# Designing a minibinder for a Prochlorococcus acetyltransferase

The target is a putative ribosomal-protein-alanine acetyltransferase from Prochlorococcus, possibly just one domain of it.

Target sequence: MRLNDIALNGLWSKSQWEYELKSDYRHCLGVSEQESLIAISCGWIVANQLDITAVAVDPRYRRLGLGSKILCALINHAKSKGATNATLEVNEENIDGINFYRSLGFLQVGYRKNYYKDLSSAILFSLYIDQ

The site spans strands and neighboring loops. The target's strands offer nonpolar residues such as L37, I40, A54 and A56 along with the charged R26, while its loops supply aromatic and polar groups.

The binder is a helical protein of 64 residues.

Starting sequence: MPSLETLKKGLINLARSFQEASKDKRAKDILELLIEAVEKAEDIETFAQLIEYFIFTLEKFNLQ

Predicted structure:
Amino acid sequence: MRLNDIALNGLWSKSQWEYELKSDYRHCLGVSEQESLIAISCGWIVANQLDITAVAVDPRYRRLGLGSKILCALINHAKSKGATNATLEVNEENIDGINFYRSLGFLQVGYRKNYYKDLSSAILFSLYIDQ
Amino acid sequence: MPSLETLKKGLINLARSFQEASKDKRAKDILELLIEAVEKAEDIETFAQLIEYFIFTLEKFNLQ
Repeated sequence: MRLNDIALNGLWSKSQWEYELKSDYRHCLGVSEQESLIAISCGWIVANQLDITAVAVDPRYRRLGLGSKILCALINHAKSKGATNATLEVNEENIDGINFYRSLGFLQVGYRKNYYKDLSSAILFSLYIDQ
Repeated sequence: MPSLETLKKGLINLARSFQEASKDKRAKDILELLIEAVEKAEDIETFAQLIEYFIFTLEKFNLQ
């Protein structure tokens, strides 16, 4: 399955998602296949920073590179809005997530002890958005 | 532009996929309540709030 086929079959437009959520400065992009939502990325764009709050891929579609594509789309959207930096938190026990973000060029910039309700900690990642 | 009903169907399908993949009964129960709320949503503002609750649920149970 190619991302172009998925996008042609049901990628929700940027203006649709932005319209639905813009009063909260929340920006979400979705990928659909035949009207089934299979990936989503969301974040806050405030001043020059994108705070990424979610990257979720339908578990049945995880081997297709959709997480990278939908996150890169959100970053490009934020760039068009003036963002120069993107940040996120990831559970230190989520090795796959950590490797995923590192592969996209995120660098660890912090650590939040006992951040999650099971008392596990978060790694803070940051990415400069090249202009 | 997709209708509200098309957007609701998309979110319900995504939430069910996470529900089926999860082994945490509490997460499954919360996702069922979310799905029921999405089914009842009648406007886009309510739908947008339910996306936020879905994302919150994924974060709280480390399902992302």

All structures and outcomes here are computed, and none has been checked by experiment. Each mutant is made from, and compared with, the best design so far, called the reference.

## Helices 1 and 3 against the strands

What does L7K+L14M+I55L+Q64I do to the starting design?

Prediction: Predicted affinity increases, and this mutant becomes the reference. In helix 1, M14 keeps leucine's contacts with target L37 and D58 and also reaches A56 and V57, plausibly because it is longer and more flexible. K7 loses a faint contact, and L55 in helix 3 keeps target A54 but leaves C42. At the tail, I64 trades a hydrogen bond to the target V55 backbone for packing against A56 and a backbone hydrogen bond to N94. The pose shifts, bonding the backbones of binder G10 and target L37. No single substitution can take the credit.

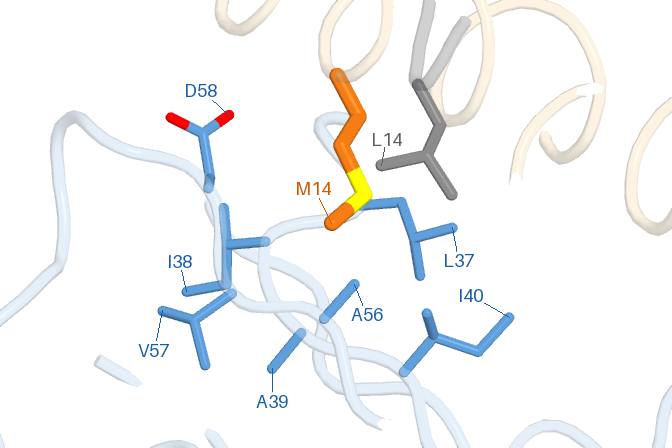
L14M near target L37, A56, V57 and D58, with the old side chain gray, the new one orange and target residues blue. Throughout, dashed lines are the polar contacts of just the one model drawn; the discussion ignores those that don't recur across predictions.

What happens with I51E in helix 3?

Prediction: Predicted affinity falls sharply. Isoleucine only grazes target I40, and the mutant has no reliable pose. A charge near nonpolar surface may be costly unless polar partners compensate for it.

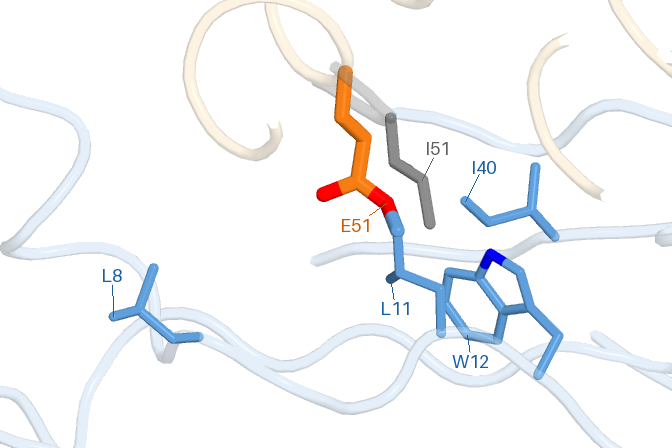
I51E with target L8, L11, W12 and I40.

How does E45R+E52P, in the same helix, fare?

Prediction: The pair decreases predicted affinity. Binder E45 has no steady contact and E52 just brushes target R26. The mutant cannot be placed with confidence; proline may disrupt the helix, but its effect is not isolated.

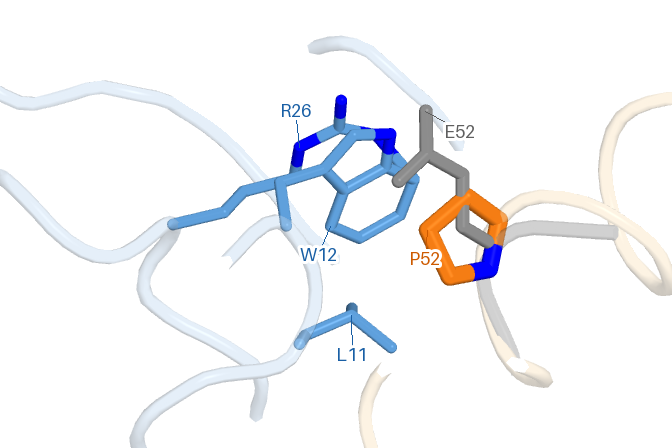
E52P laid onto the reference pose, with target L11, W12 and R26.

Does T46S, also in helix 3, matter?

Prediction: Predicted affinity holds about level, and the reference stays. Neither side chain steadily contacts the target.

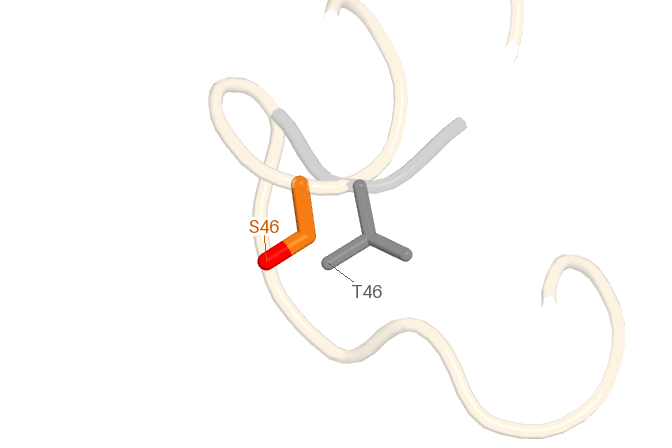
T46S, with no target residue close enough to draw.

What about reversing a charge late in helix 3, with E59K?

Prediction: Predicted affinity rises, and K59 is carried forward. Glutamate has no steady partner, whereas lysine hydrogen-bonds to the backbone of target T53. Its amine can donate to a carbonyl, which a carboxylate cannot, and this likely explains the gain. The pose shifts, and binder K9 stops packing against target E35.

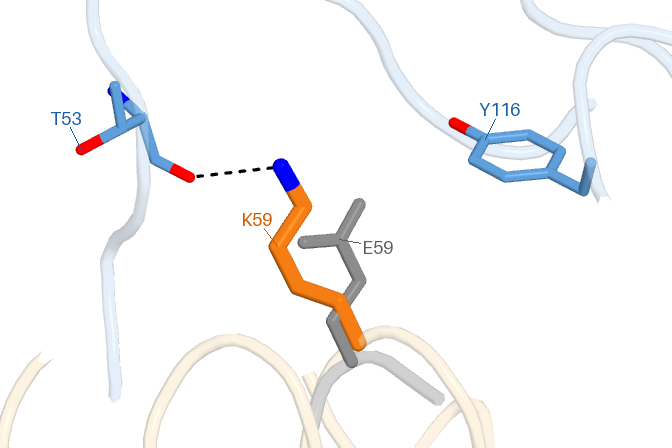
E59K with target T53 and Y116.

What follows from M14Q in helix 1?

Prediction: There is a large fall in predicted affinity. Methionine lies against target L37, A56, V57 and D58, while the mutant finds no dependable pose. Glutamine is similar in length, so its polar amide probably suits this largely nonpolar patch poorly.

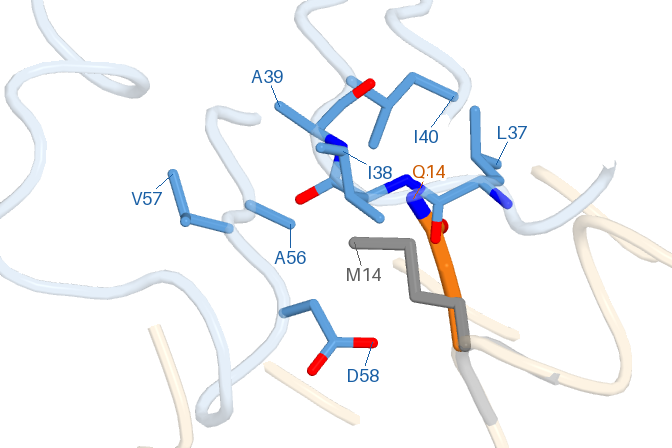
M14Q laid onto the reference pose, with target L37, A56, V57 and D58.

## Target R26 and the rim of the interface

What is the effect of E52D+N62G, in helix 3 and the tail?

Prediction: Predicted affinity increases, and both substitutions join the reference. D52 keeps the salt bridge to target R26 with a shorter side chain, and G62 gives up glancing contacts with target N91 and E93. A less mobile salt bridge or a freer tail could help, but the contacts do not settle it.

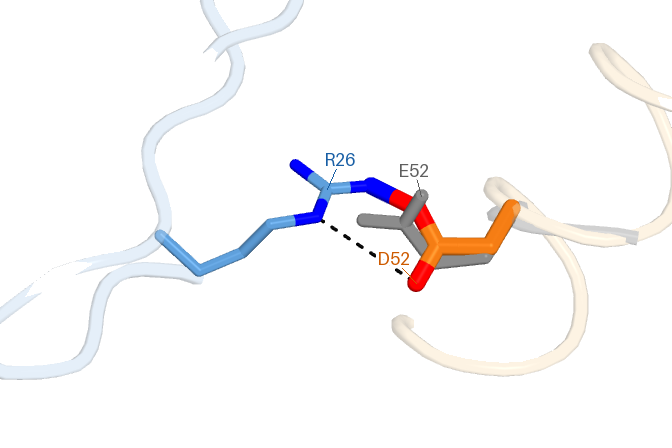
E52D beside target R26.

How does I51E behave on this reference?

Prediction: Predicted affinity decreases, so I51 stays. Glutamate retains the packing against target I40 and adds a salt bridge to R26, but the pose shifts. Binder Y53 gains target W17, among other new contacts, while binder N13 and F18 lose target S36 and D58, respectively. The salt bridge apparently does not pay for the rearrangement.

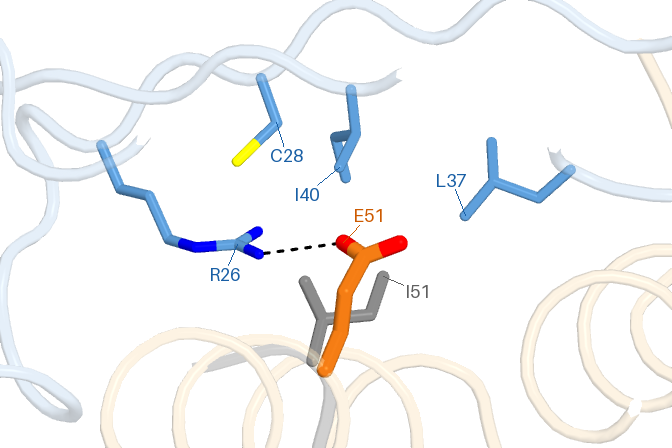
I51E with target R26, C28, L37 and I40, the old binder laid onto the new pose.

What comes of K7S+L11D+D52N+I64V?

Prediction: Predicted affinity falls steeply, and no reliable pose emerges. In the reference, binder K7 rests on target W17, binder L11 grazes target L37, and binder I64 meets target A56. The mutant shortens these side chains, puts an acid near target L37 and removes the charge paired with target R26. Any of these could contribute.

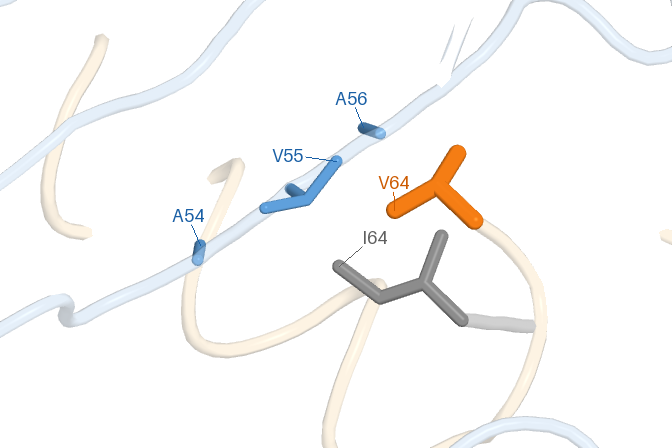
I64V laid onto the reference pose, with target A54, V55 and A56.

And K9F+M14G+D52P+L58F, across helices 1 and 3?

Prediction: Together they greatly decrease predicted affinity, leaving the pose uncertain. The binder loses the charges that pair with target E35 and R26, along with the whole M14 side chain. Binder L58, which lightly touches target A56, grows bulkier. Glycine and proline may also weaken the helices, so the cause cannot be singled out.

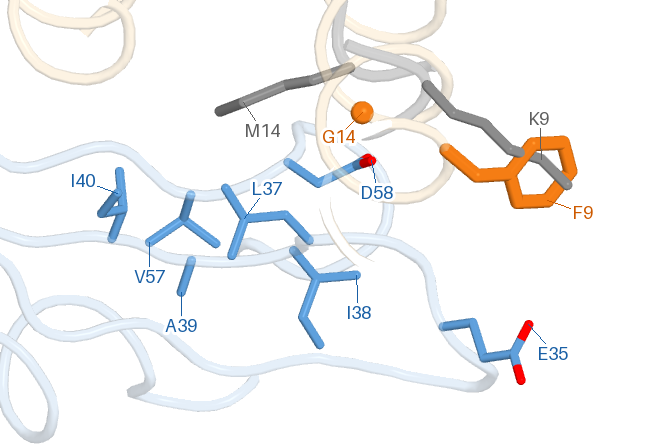
M14G and K9F with target E35, L37, I40, V57 and D58.

What does D29S do in helix 2?

Prediction: Predicted affinity is essentially unchanged, and D29 is kept. Neither residue has a lasting contact with the target.

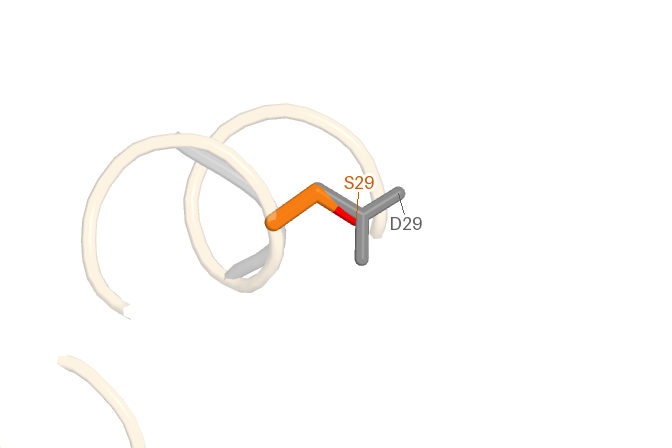
D29S, with no target residue within drawing range.

How does the binder respond to K7P+D52R?

Prediction: A large decrease in predicted affinity follows. P7 loses lysine's contact with target W17. In a shifted pose, R52 lies against target L21 and R26, replacing a salt bridge with two neighboring positive charges. Repulsion is a likely cause, though proline in helix 1 may share the blame.

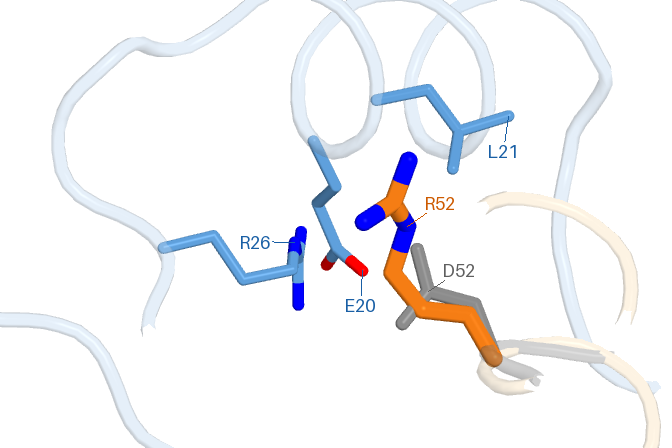
D52R with target E20, L21 and R26, the old binder laid onto the new pose.

## The nonpolar patch and its surroundings

What does I30S+F54V, in helices 2 and 3, bring?

Prediction: Predicted affinity rises, making this the reference. Neither position steadily touches the target before or after, so the effect is presumably indirect, perhaps through how the helices pack together. Binder M14 moves from target A56 and V57 onto I38, A39 and I40, and binder L55 loses a contact with target C42.

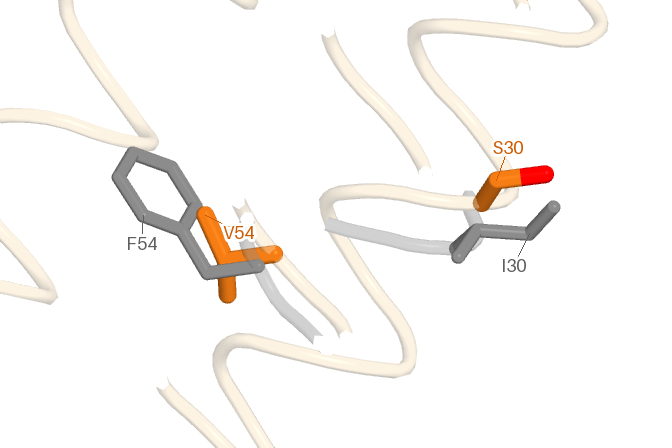
I30S and F54V, with no target residue near enough to show.

How does M14V in helix 1 compare?

Prediction: Predicted affinity falls a long way. Methionine touches target L37, I38, A39, I40 and D58, but valine reaches only L37. The backbone bond between binder G10 and target L37 also disappears, despite some contacts gained elsewhere. Being nonpolar seems insufficient here without length.

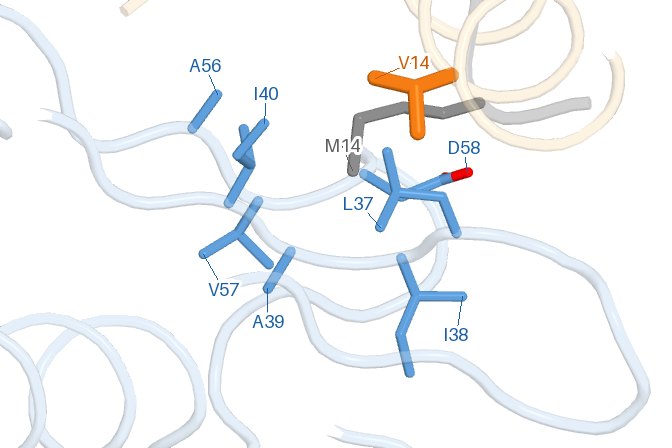
M14V with target L37, I38, A39, I40 and D58.

What results from F18L+A48I+I51L+I64Y?

Prediction: Predicted affinity decreases sharply, with no trustworthy pose. In the reference, binder F18 covers target V57, D58 and P59, binder A48 and I51 meet target Y19, and binder I64 sits on target A56. Losing the aromatic ring at 18 or crowding positions 48 and 64 might spoil the fit, but these effects are not separated.

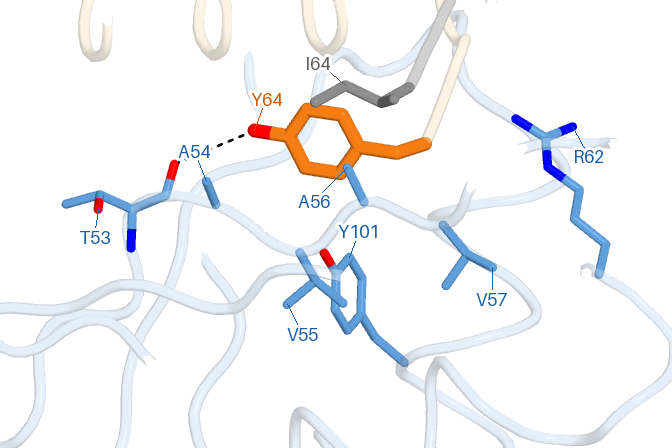
I64Y with target V55, A56, V57, R62 and Y101.

What does I51E do with S30 and V54 in place?

Prediction: Here predicted affinity increases, and the substitution is kept. Isoleucine rests against target Y19. Glutamate keeps that contact, hydrogen-bonds to Y19, touches target I40 and forms a salt bridge with R26. Binder P2, M14 and F56 also gain target W17, A56 and Y116, respectively. The same substitution lowers predicted affinity on two earlier references, once despite the salt bridge, so it may need a pose that offers Y19 as a second polar partner.

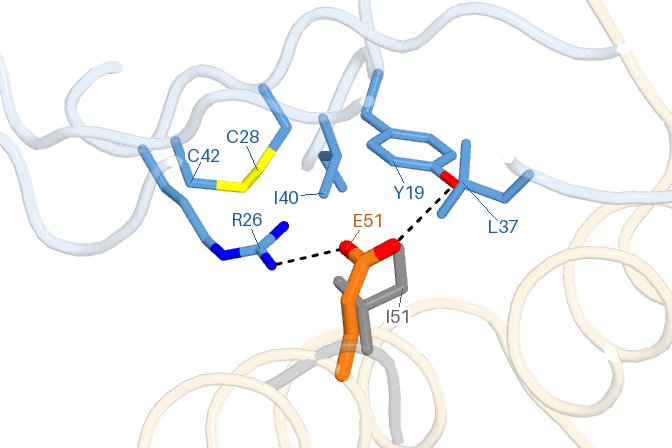
I51E with target Y19, R26 and I40.

## The interface as a whole

This last mutant is the best design overall, with predicted affinity far above the start and a confidently modelled interface. It carries L7K+L14M+I30S+I51E+E52D+F54V+I55L+E59K+N62G+Q64I.

Final sequence: MPSLETKKKGLINMARSFQEASKDKRAKDSLELLIEAVEKAEDIETFAQLEDYVLFTLKKFGLI

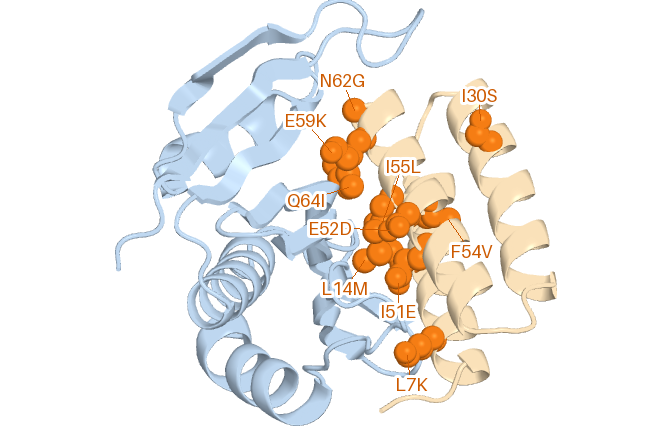
The final complex, with the target pale blue, the binder pale orange and side chains that differ from the start as orange spheres.

In binder helix 1, the predictions favor a long, flexible, nonpolar side chain at 14, with methionine spreading over target L37 to I40. Around it, binder G10 bonds to the target L37 backbone, binder S17 bonds to target D58 and R60, and binder F18 covers target V57 to P59, though none of these three is tested alone.

In helix 3, they favor an acid at 52 facing target R26 and lysine at 59 donating to the target backbone. Glutamate at 51 is favored only in the setting where it reaches both target Y19 and R26. Aliphatic residues at binder 55 and 64 cover target A54 and A56.

The predictions argue against a polar or short side chain at binder 14 and, on the evidence of combined substitutions only, against helical prolines or removing the acid at 52. Serine at 29 or 46 makes little difference, but other positions without target contacts can alter the fit, so a rejected substitution can merit another try once the reference changes.